# Reading a nanobody interface on a Pedobacter helix-turn-helix protein

A glutamate projects from one helix of the target, a helix-turn-helix domain protein from Pedobacter, placing a negative charge beside a patch of alanines and leucines. The binder modelled against this site is a nanobody (VHH) of 116 residues. All structures and outcomes here are computed rather than measured, with each effect drawn from a comparison of predicted interfaces.

Target sequence: MDFMKLTLGEKFRMLREQAGTSVEETAALLKTAAGTYNKIETDFIYPTESMLNKVARLYGISYDELLNVGEG

Starting nanobody: QVQLVESGGGLVRTGGSLRLSCAASGSINSKFIFKWYRQAPGLQREWIATILHNFPPGYASSVEGRFTGSRENEETVYLYLNNLEPEDTAVYYCEVFDIAELESYWGQGTQVTVSS

The predicted pose of the binder on its target:
């Protein structure tokens, strides 16, 4: 049975840190408030499907690849 | 190794416009991220724009609506500075970041001076 090791917020943070970008820069790229993006990364709020798709596009990965960040 | 050549800085009057460019040499591809920063005398360096291939640019709130970034090709980006004010006076720096290798490369900076 496969439970995810990381939350979606933790996956977002991992991708962002690997890309060398700040919360402010990432939020600007995603056209969202930096506070809102930070709440997503810290699991205070759940990302919308639209946000998940934007993040996948930002990093040039598929939706499935996004869900697998940190799982293998 | 990547080398960056910045150009387009200069002296301009309040309300004027400039186009900065950053051209990278060496092996570079669409996975490289171009970023613009500026540093005014006595202040911390400020991130102002990030430009990716085939993704809308991101801007710091201090410049959004006045500055526009574009990527001509994999190796060259522009930053259009419009409606310049004296507070925009700074050295403007280009950085390119290689996501695959986690490596940054920096230009030498180009001076923008906005006179009243």
């Amino acid at each position: 049975m496969d439970f995810m090791k990381l939350t979606l917020g933790e996956k977002f943070r991992m991708l962002r840190e690997q890309a060398g970008t700040s919360v402010e820069e990432t939020a600007a790229l995603l056209k969202t408030a930096a506070g809102t993006y930070n709440k997503i990364e810290t699991d205070f709020i759940y990302p919308t499907e639209s946000m998940l798709n934007k993040v996948a596009r930002l990093y040039g990965i598929s939706y499935d690849e996004l869900l697998n960040v940190g799982e293998g | 190794q990547v080398q960056l050549v910045e150009s387009g800085g200069g002296l301009v009057r309040t309300g004027g416009s400039l186009r900065l460019s950053c051209a990278a040499s060496g092996s570079i591809n669409s996975k490289f991220i171009f970023k613009w920063y500026r540093q005014a005398p006595g202040l911390q360096r400020e991130w102002i724009a990030t430009i990716l291939h085939n993704f809308p640019p991101g801007y710091a709130s201090s410049v959004e609506g006045r500055f526009t970034g574009s990527r001509e090709n994999e190796e060259t980006v522009y930053l259009y500075l419009n409606n310049l004010e004296p507070e925009d006076t700074a050295v403007y720096y280009c950085e390119v970041f290689d996501i695959a290798e986690l490596e940054s490369y920096w230009g030498q900076g180009t001076q923008v001076t906005v006179s009243s």

Numbering runs sequentially along each chain and follows no antibody scheme. The glutamate is target E25, which initially forms a salt bridge with binder K35 and a hydrogen bond with binder T50. Framework residue W47 lies against it too. On one side, the binder's CDR2 loop covers target L29 and L58, and on the other, CDR3 meets target Q18 and A19. Each mutant is built on and compared with the baseline, meaning the best design so far.

## 1. I99L

Applied to this binder, I99L is predicted to be beneficial for binding. The CDR3 isoleucine only grazes target Q18 and A19, whereas leucine settles against target A19 and Y59. The two side chains are the same size, but leucine branches farther from the backbone, which probably suits the shape of this nonpolar surface. L99 is carried forward.

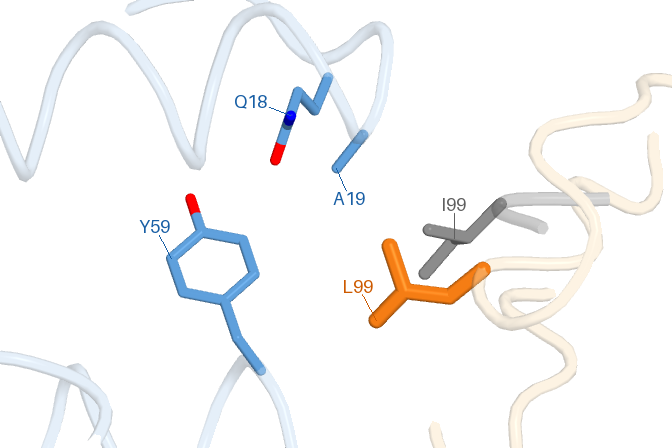
I99L beside target Q18, A19 and Y59, with the old side chain in gray, the new one in orange and target residues in blue. In every panel, a dashed line is a polar contact in that particular model; a bond that most other predictions lack is treated as absent in the text.

## 2. K31H and I33M

The mutant assessed here carries K31H and I33M, and its predicted binding is much stronger than the baseline's. In CDR1, binder K31 has a hydrogen bond to the backbone of target G60, while H31 finds no stable partner. Binder position 33 trades a light touch on target A19 for light touches on T21 and L58. Binder K35 moves its hydrogen bond from the backbone of target G20 to that of A19, and binder L99 loses its packing against A19. These contacts do not explain so large a gain. Both replacements enter the baseline.

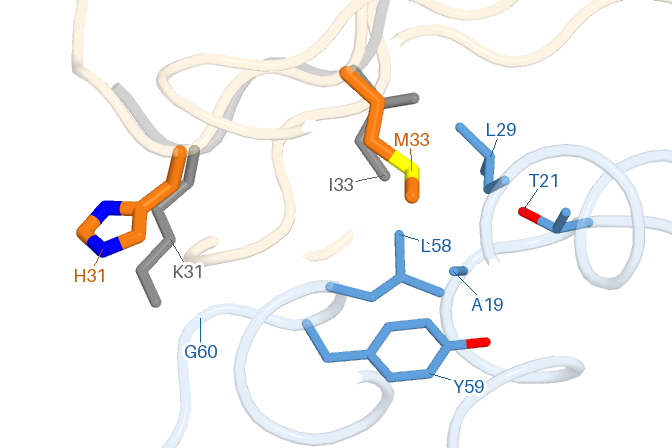
I33M and K31H with target A19, T21, L29, L58, Y59 and G60.

## 3. G58A

With G58A, the binder is predicted to hold the target less tightly. The CDR2 glycine skims target A28, L29 and K31, and alanine's methyl group makes firmer contact with A28 and L29. More contact need not mean a better fit: glycine's backbone freedom may be useful in this version of the loop. The baseline keeps glycine.

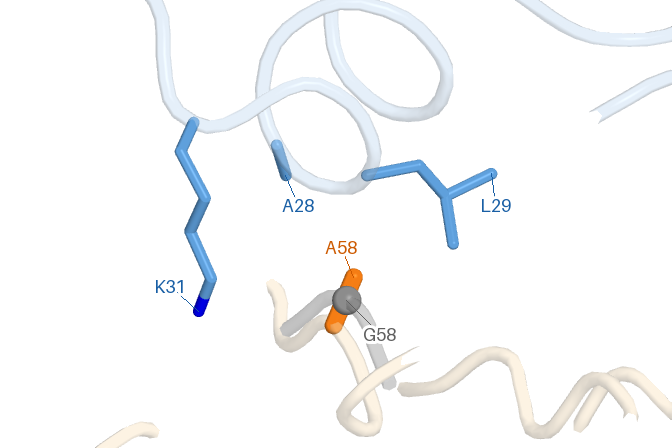
G58A beside target A28, L29 and K31.

## 4. F32V, P57T, G58A and F97M

Together, F32V, P57T, G58A and F97M are predicted to benefit binding. Binder position 32 has no lasting target contact before or after. T57 gives up the proline's backbone hydrogen bond to target K31, A58 again rests on target A28 and L29, and M97 keeps the phenylalanine's contact with target A19 but not Q18.

Elsewhere, binder H31 now hydrogen-bonds to the backbone of target R57, L58 and G60, where a helix ends. This may be the source of the gain, though no single replacement can be credited. G58A, unfavorable alone, is either outweighed or better accommodated here. All four replacements join the baseline.

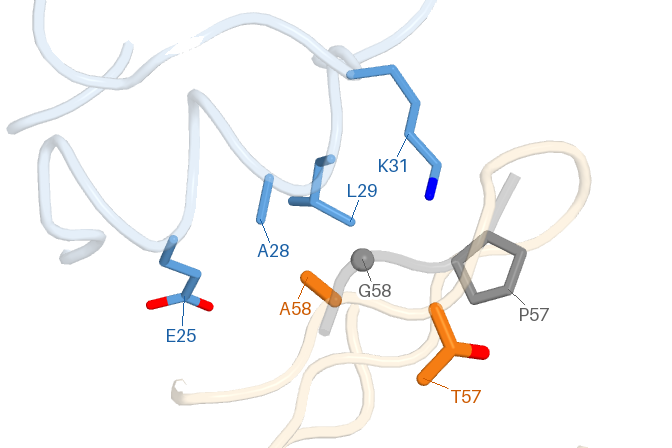
G58A and P57T with target E25, A28, L29 and K31.

## 5. H53D and A100L

For the mutant with H53D and A100L, computed binding is on par with the baseline's. Neither position, in CDR2 and CDR3 respectively, holds a contact with the target before or after, so the added charge and bulk probably have little to act on. Neither replacement is kept.

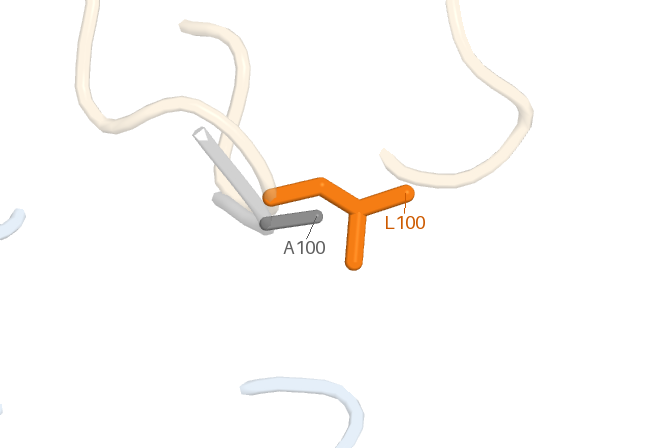
A100L, with no target residue near enough to draw.

## 6. H53D and N54G

With H53D and N54G, the modelled binder appears to bind just as tightly. Binder position 53 still makes no stable contact, and G54 preserves the hydrogen bond that N54 makes to target R57. That bond uses the binder's backbone, which would explain why the side chain can go. The baseline is unchanged.

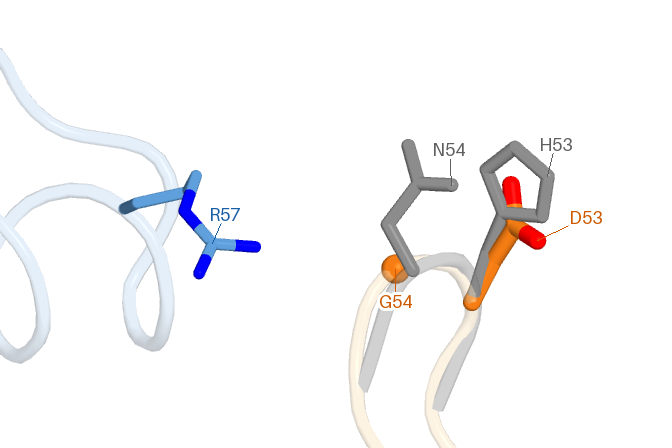
N54G and H53D with target R57.

## 7. N54P and A58E

Applied together, N54P and A58E are predicted to be highly detrimental to binding. In the baseline, binder N54 bonds to target R57 and binder A58 sits against target A28 and L29. The mutant cannot be placed reliably on the target, so its contacts are unknown. Proline restricts the backbone and lacks an amide hydrogen, while glutamate would bring charge to a nonpolar patch near target E24 and E25. Either could be responsible, and both are dropped.

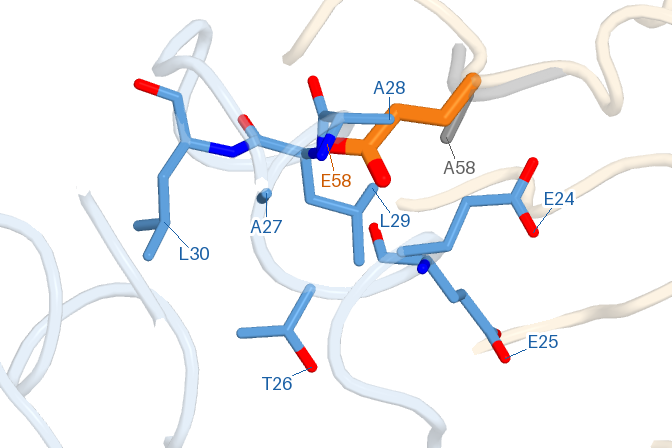
A58E laid onto the earlier design's pose, with target residues E24 through L30.

## 8. N29S and H31K

The mutant carrying N29S and H31K has weaker predicted binding than the baseline. Binder position 29 makes no persistent contact in either form. Lysine at binder position 31 keeps the packing and hydrogen bond with target G60 but lacks histidine's bonds to the backbone of R57 and L58. Binder M33 gains contact with target L58, while binder F55 leaves target L29. The reduced bonding at the helix end is a plausible cause, although H31K is not tested alone. The baseline stands.

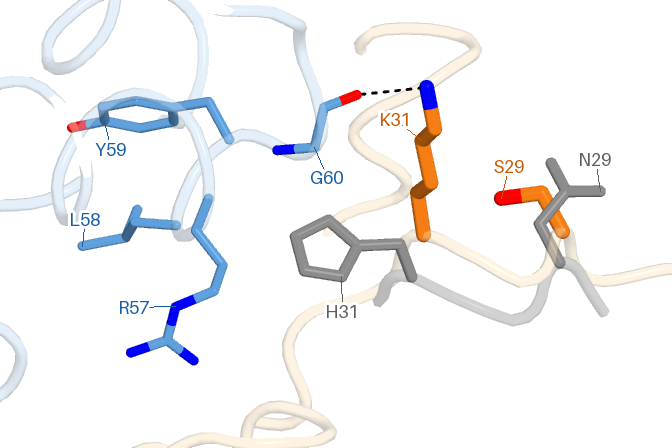
H31K and N29S with target R57, L58, Y59 and G60.

## 9. M97H

With M97H, the binder is expected to bind less tightly. Like methionine, histidine lies against target A19, and it adds a hydrogen bond to that residue's backbone. However, binder H31 loses its bond to target R57. The new bond may not repay both that loss and the cost of removing water from a polar ring. M97 stays.

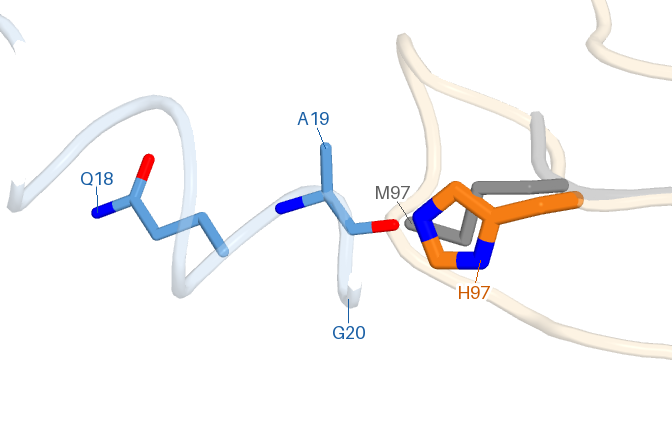
M97H beside target Q18, A19 and G20.

## 10. L52V and L99F

In this binder, L52V and L99F are jointly predicted to harm binding. V52 touches target L29 as well as L58, and F99 extends the leucine's contacts with target A19 and Y59 to include L15 and Q18. Binder M33 also gains packing against target A19, L58 and Y59. Yet binder H31 loses its hydrogen bonds to target R57, L58 and G60, which suggests that the extra packing comes at the expense of a more valuable polar fit. Both leucines are retained.

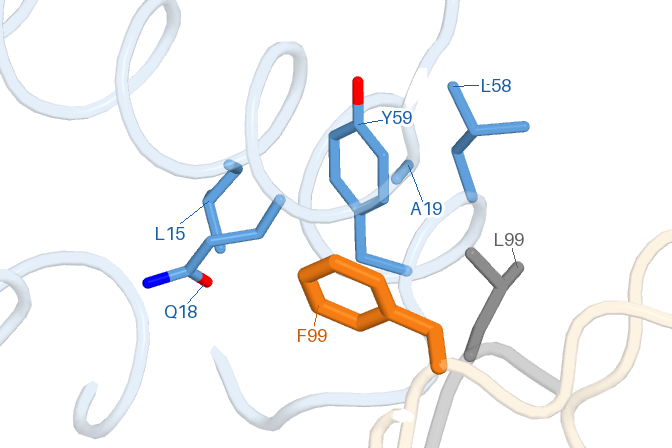
L99F with target L15, Q18, A19, L58 and Y59.

## 11. H31Y, F55Y, P56A and L102V

Here the mutant combines H31Y, F55Y, P56A and L102V, and its computed binding is far weaker than the baseline's. Y31 rests on target G60 without histidine's hydrogen bonds. Y55 loses the phenylalanine's hold on target L29, R57 and L58. A56 merely brushes target L29, where proline lay against target K31, and V102 still meets target Q18.

Binder H53 picks up bonds to the backbone of target R57 and L58, while binder N54 loses its bond to R57. The losses at binder positions 31 and 55 are likely contributors, but their effects cannot be separated. Nothing is carried forward.

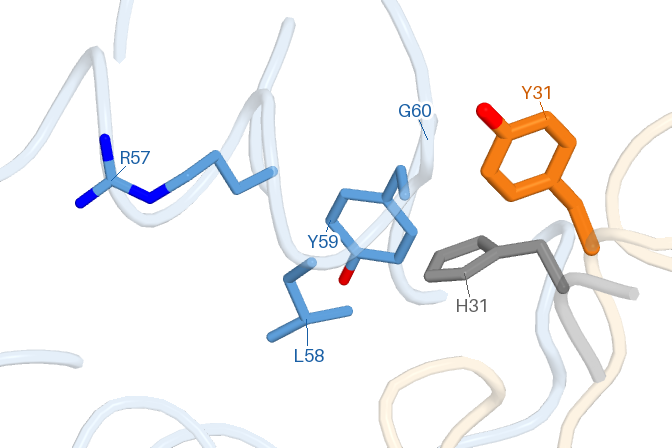
H31Y with target R57, L58, Y59 and G60.

## 12. H53D

With H53D alone, the binder is predicted to bind just as tightly. Neither histidine nor aspartate engages the target steadily. Read alongside mutants 5 and 6, this suggests that A100L and N54G are also close to neutral. The baseline keeps H53.

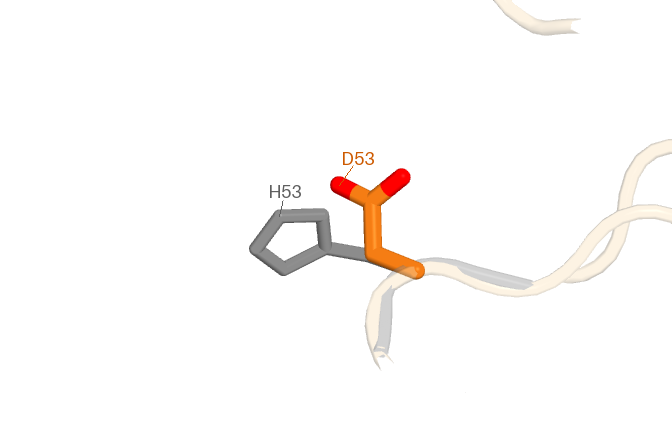
H53D, with no target residue close enough to be shown.

## 13. K35R, T50S, A58I and L102R

As a set, K35R, T50S, A58I and L102R are predicted to be very damaging to binding. R35 keeps the salt bridge to target E25 but shifts its hydrogen bond from the backbone of target G20 to that of A19. S50 still bonds to E25, yet both positions lose their packing against it, and S50 also loses target L29. I58 adds contact with E25, while R102 reaches target L15 and hydrogen-bonds to Q18.

Binder M33, W47 and L52 lose their packing against target T21, E24 and L58, respectively. Preserving the polar bonds seems insufficient when the surrounding fit loosens. The set is discarded.

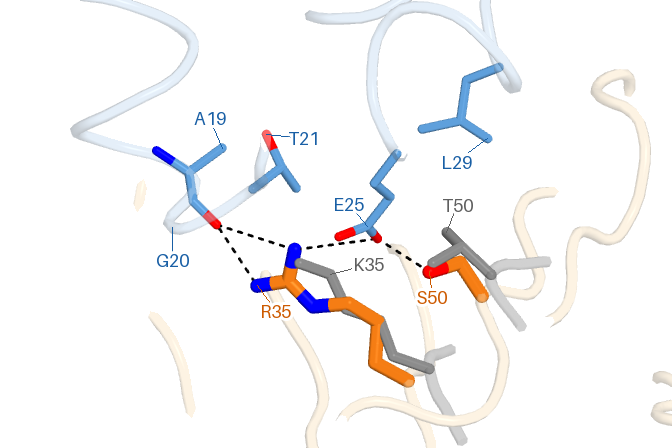
K35R and T50S with target A19, G20, T21, E25 and L29.

## 14. K35R, L52V, F55N and L99V

For the mutant with K35R, L52V, F55N and L99V, modelled binding is much weaker than the baseline's. R35 maintains the salt bridge and packing with target E25, again bonding to A19 in place of G20, and V52 still meets target L58. N55 exchanges the aromatic contacts with target L29, R57 and L58 for a hydrogen bond to the L29 backbone. The shorter V99 loses target Y59 and scarcely reaches A19.

Binder M33 moves from target T21 to A19, L58 and Y59, and binder H31 loses its bond to target R57. Reduced nonpolar coverage from positions 55 and 99 is a reasonable, unproven explanation. The baseline holds.

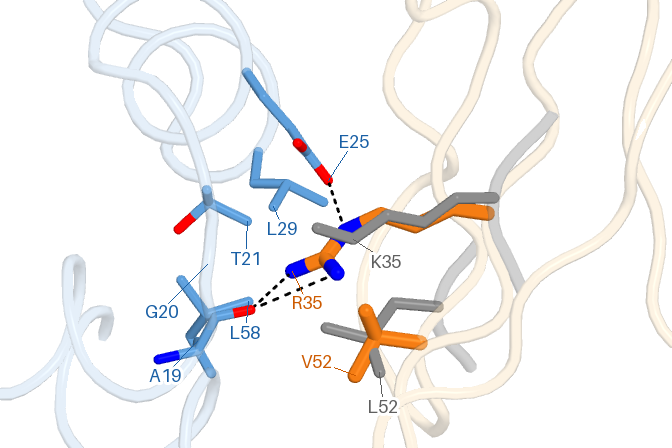
K35R and L52V with target A19, G20, T21, E25, L29 and L58.

## 15. K35N, L52W, F55K and L102Q

With K35N, L52W, F55K and L102Q, the binder is predicted to bind far less tightly. No trustworthy arrangement of the complex emerges, so any explanation rests on the baseline's contacts. N35 removes the charge that pairs with target E25, W52 may crowd target L58, K55 puts a charge where phenylalanine covers target leucines, and Q102 alters the contact with target Q18. None is adopted.

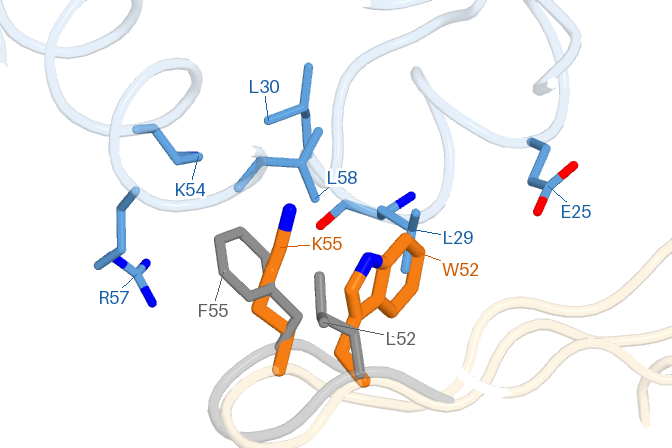
F55K and L52W laid onto the earlier design's pose, with target E25, L29, L30, K54, R57 and L58.

## 16. H31Y, N54Y, F55T and L99F

Applied to the baseline, H31Y, N54Y, F55T and L99F are predicted to be strongly detrimental to binding. Y31 spreads over target L58, Y59 and G60 but keeps only the hydrogen bond to L58. Y54 loses the backbone bond to target R57, and T55 retains just a faint touch on target L29. F99 again adds target L15 and Q18, while binder M33 shifts from target T21 to L58 and Y59. As in mutant 10, the added packing apparently fails to offset losses around the helix end. The baseline is unchanged.

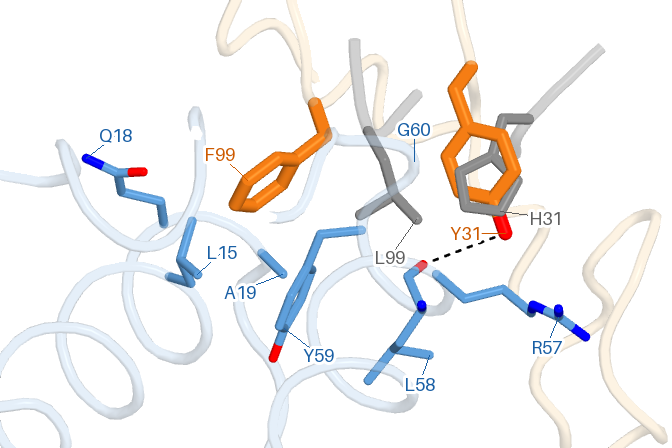
H31Y and L99F with target L15, Q18, A19, R57, L58, Y59 and G60.

## The best design and what the target favors

Mutant 4 is the best design overall, with predicted binding far stronger than the starting nanobody's and a confidently modelled interface. It carries K31H, F32V, I33M, P57T, G58A, F97M and I99L.

Final sequence: QVQLVESGGGLVRTGGSLRLSCAASGSINSHVMFKWYRQAPGLQREWIATILHNFPTAYASSVEGRFTGSRENEETVYLYLNNLEPEDTAVYYCEVMDLAELESYWGQGTQVTVSS

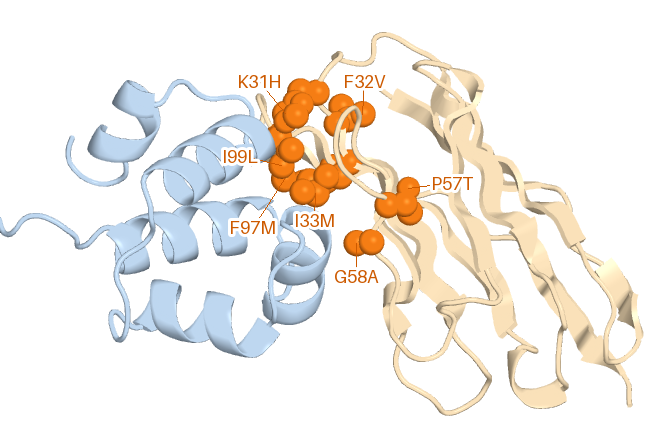
The whole final complex, with the target in pale blue, the binder in pale orange and side chains that differ from the start as orange spheres.

The predictions favor a binder with two polar anchors. One surrounds target E25 with the positive charge of K35, the hydroxyl of T50 and the ring of W47. The other is binder H31, positioned to hydrogen-bond with the backbone of target R57, L58 and G60.

Around these anchors, they favor nonpolar side chains: F55 over target L29, R57 and L58, L52 against target L58, M97 on target A19, and L99 against target A19 and Y59. Binder M33, P56, A58 and L102 complete the packing, although alanine at 58 is favored only in combination with other replacements. Binder positions 53 and 100 tolerate the replacements tried, and glycine can supply the backbone bond at 54.

The predictions argue against histidine at 97 and against extra packing that costs H31 its bonds. More tentatively, because these replacements come only in groups, they disfavor replacing H31 or K35, making position 55 more polar, putting proline or tyrosine at 54, adding bulk or charge at 58, and exchanging the leucines at 52, 99 and 102.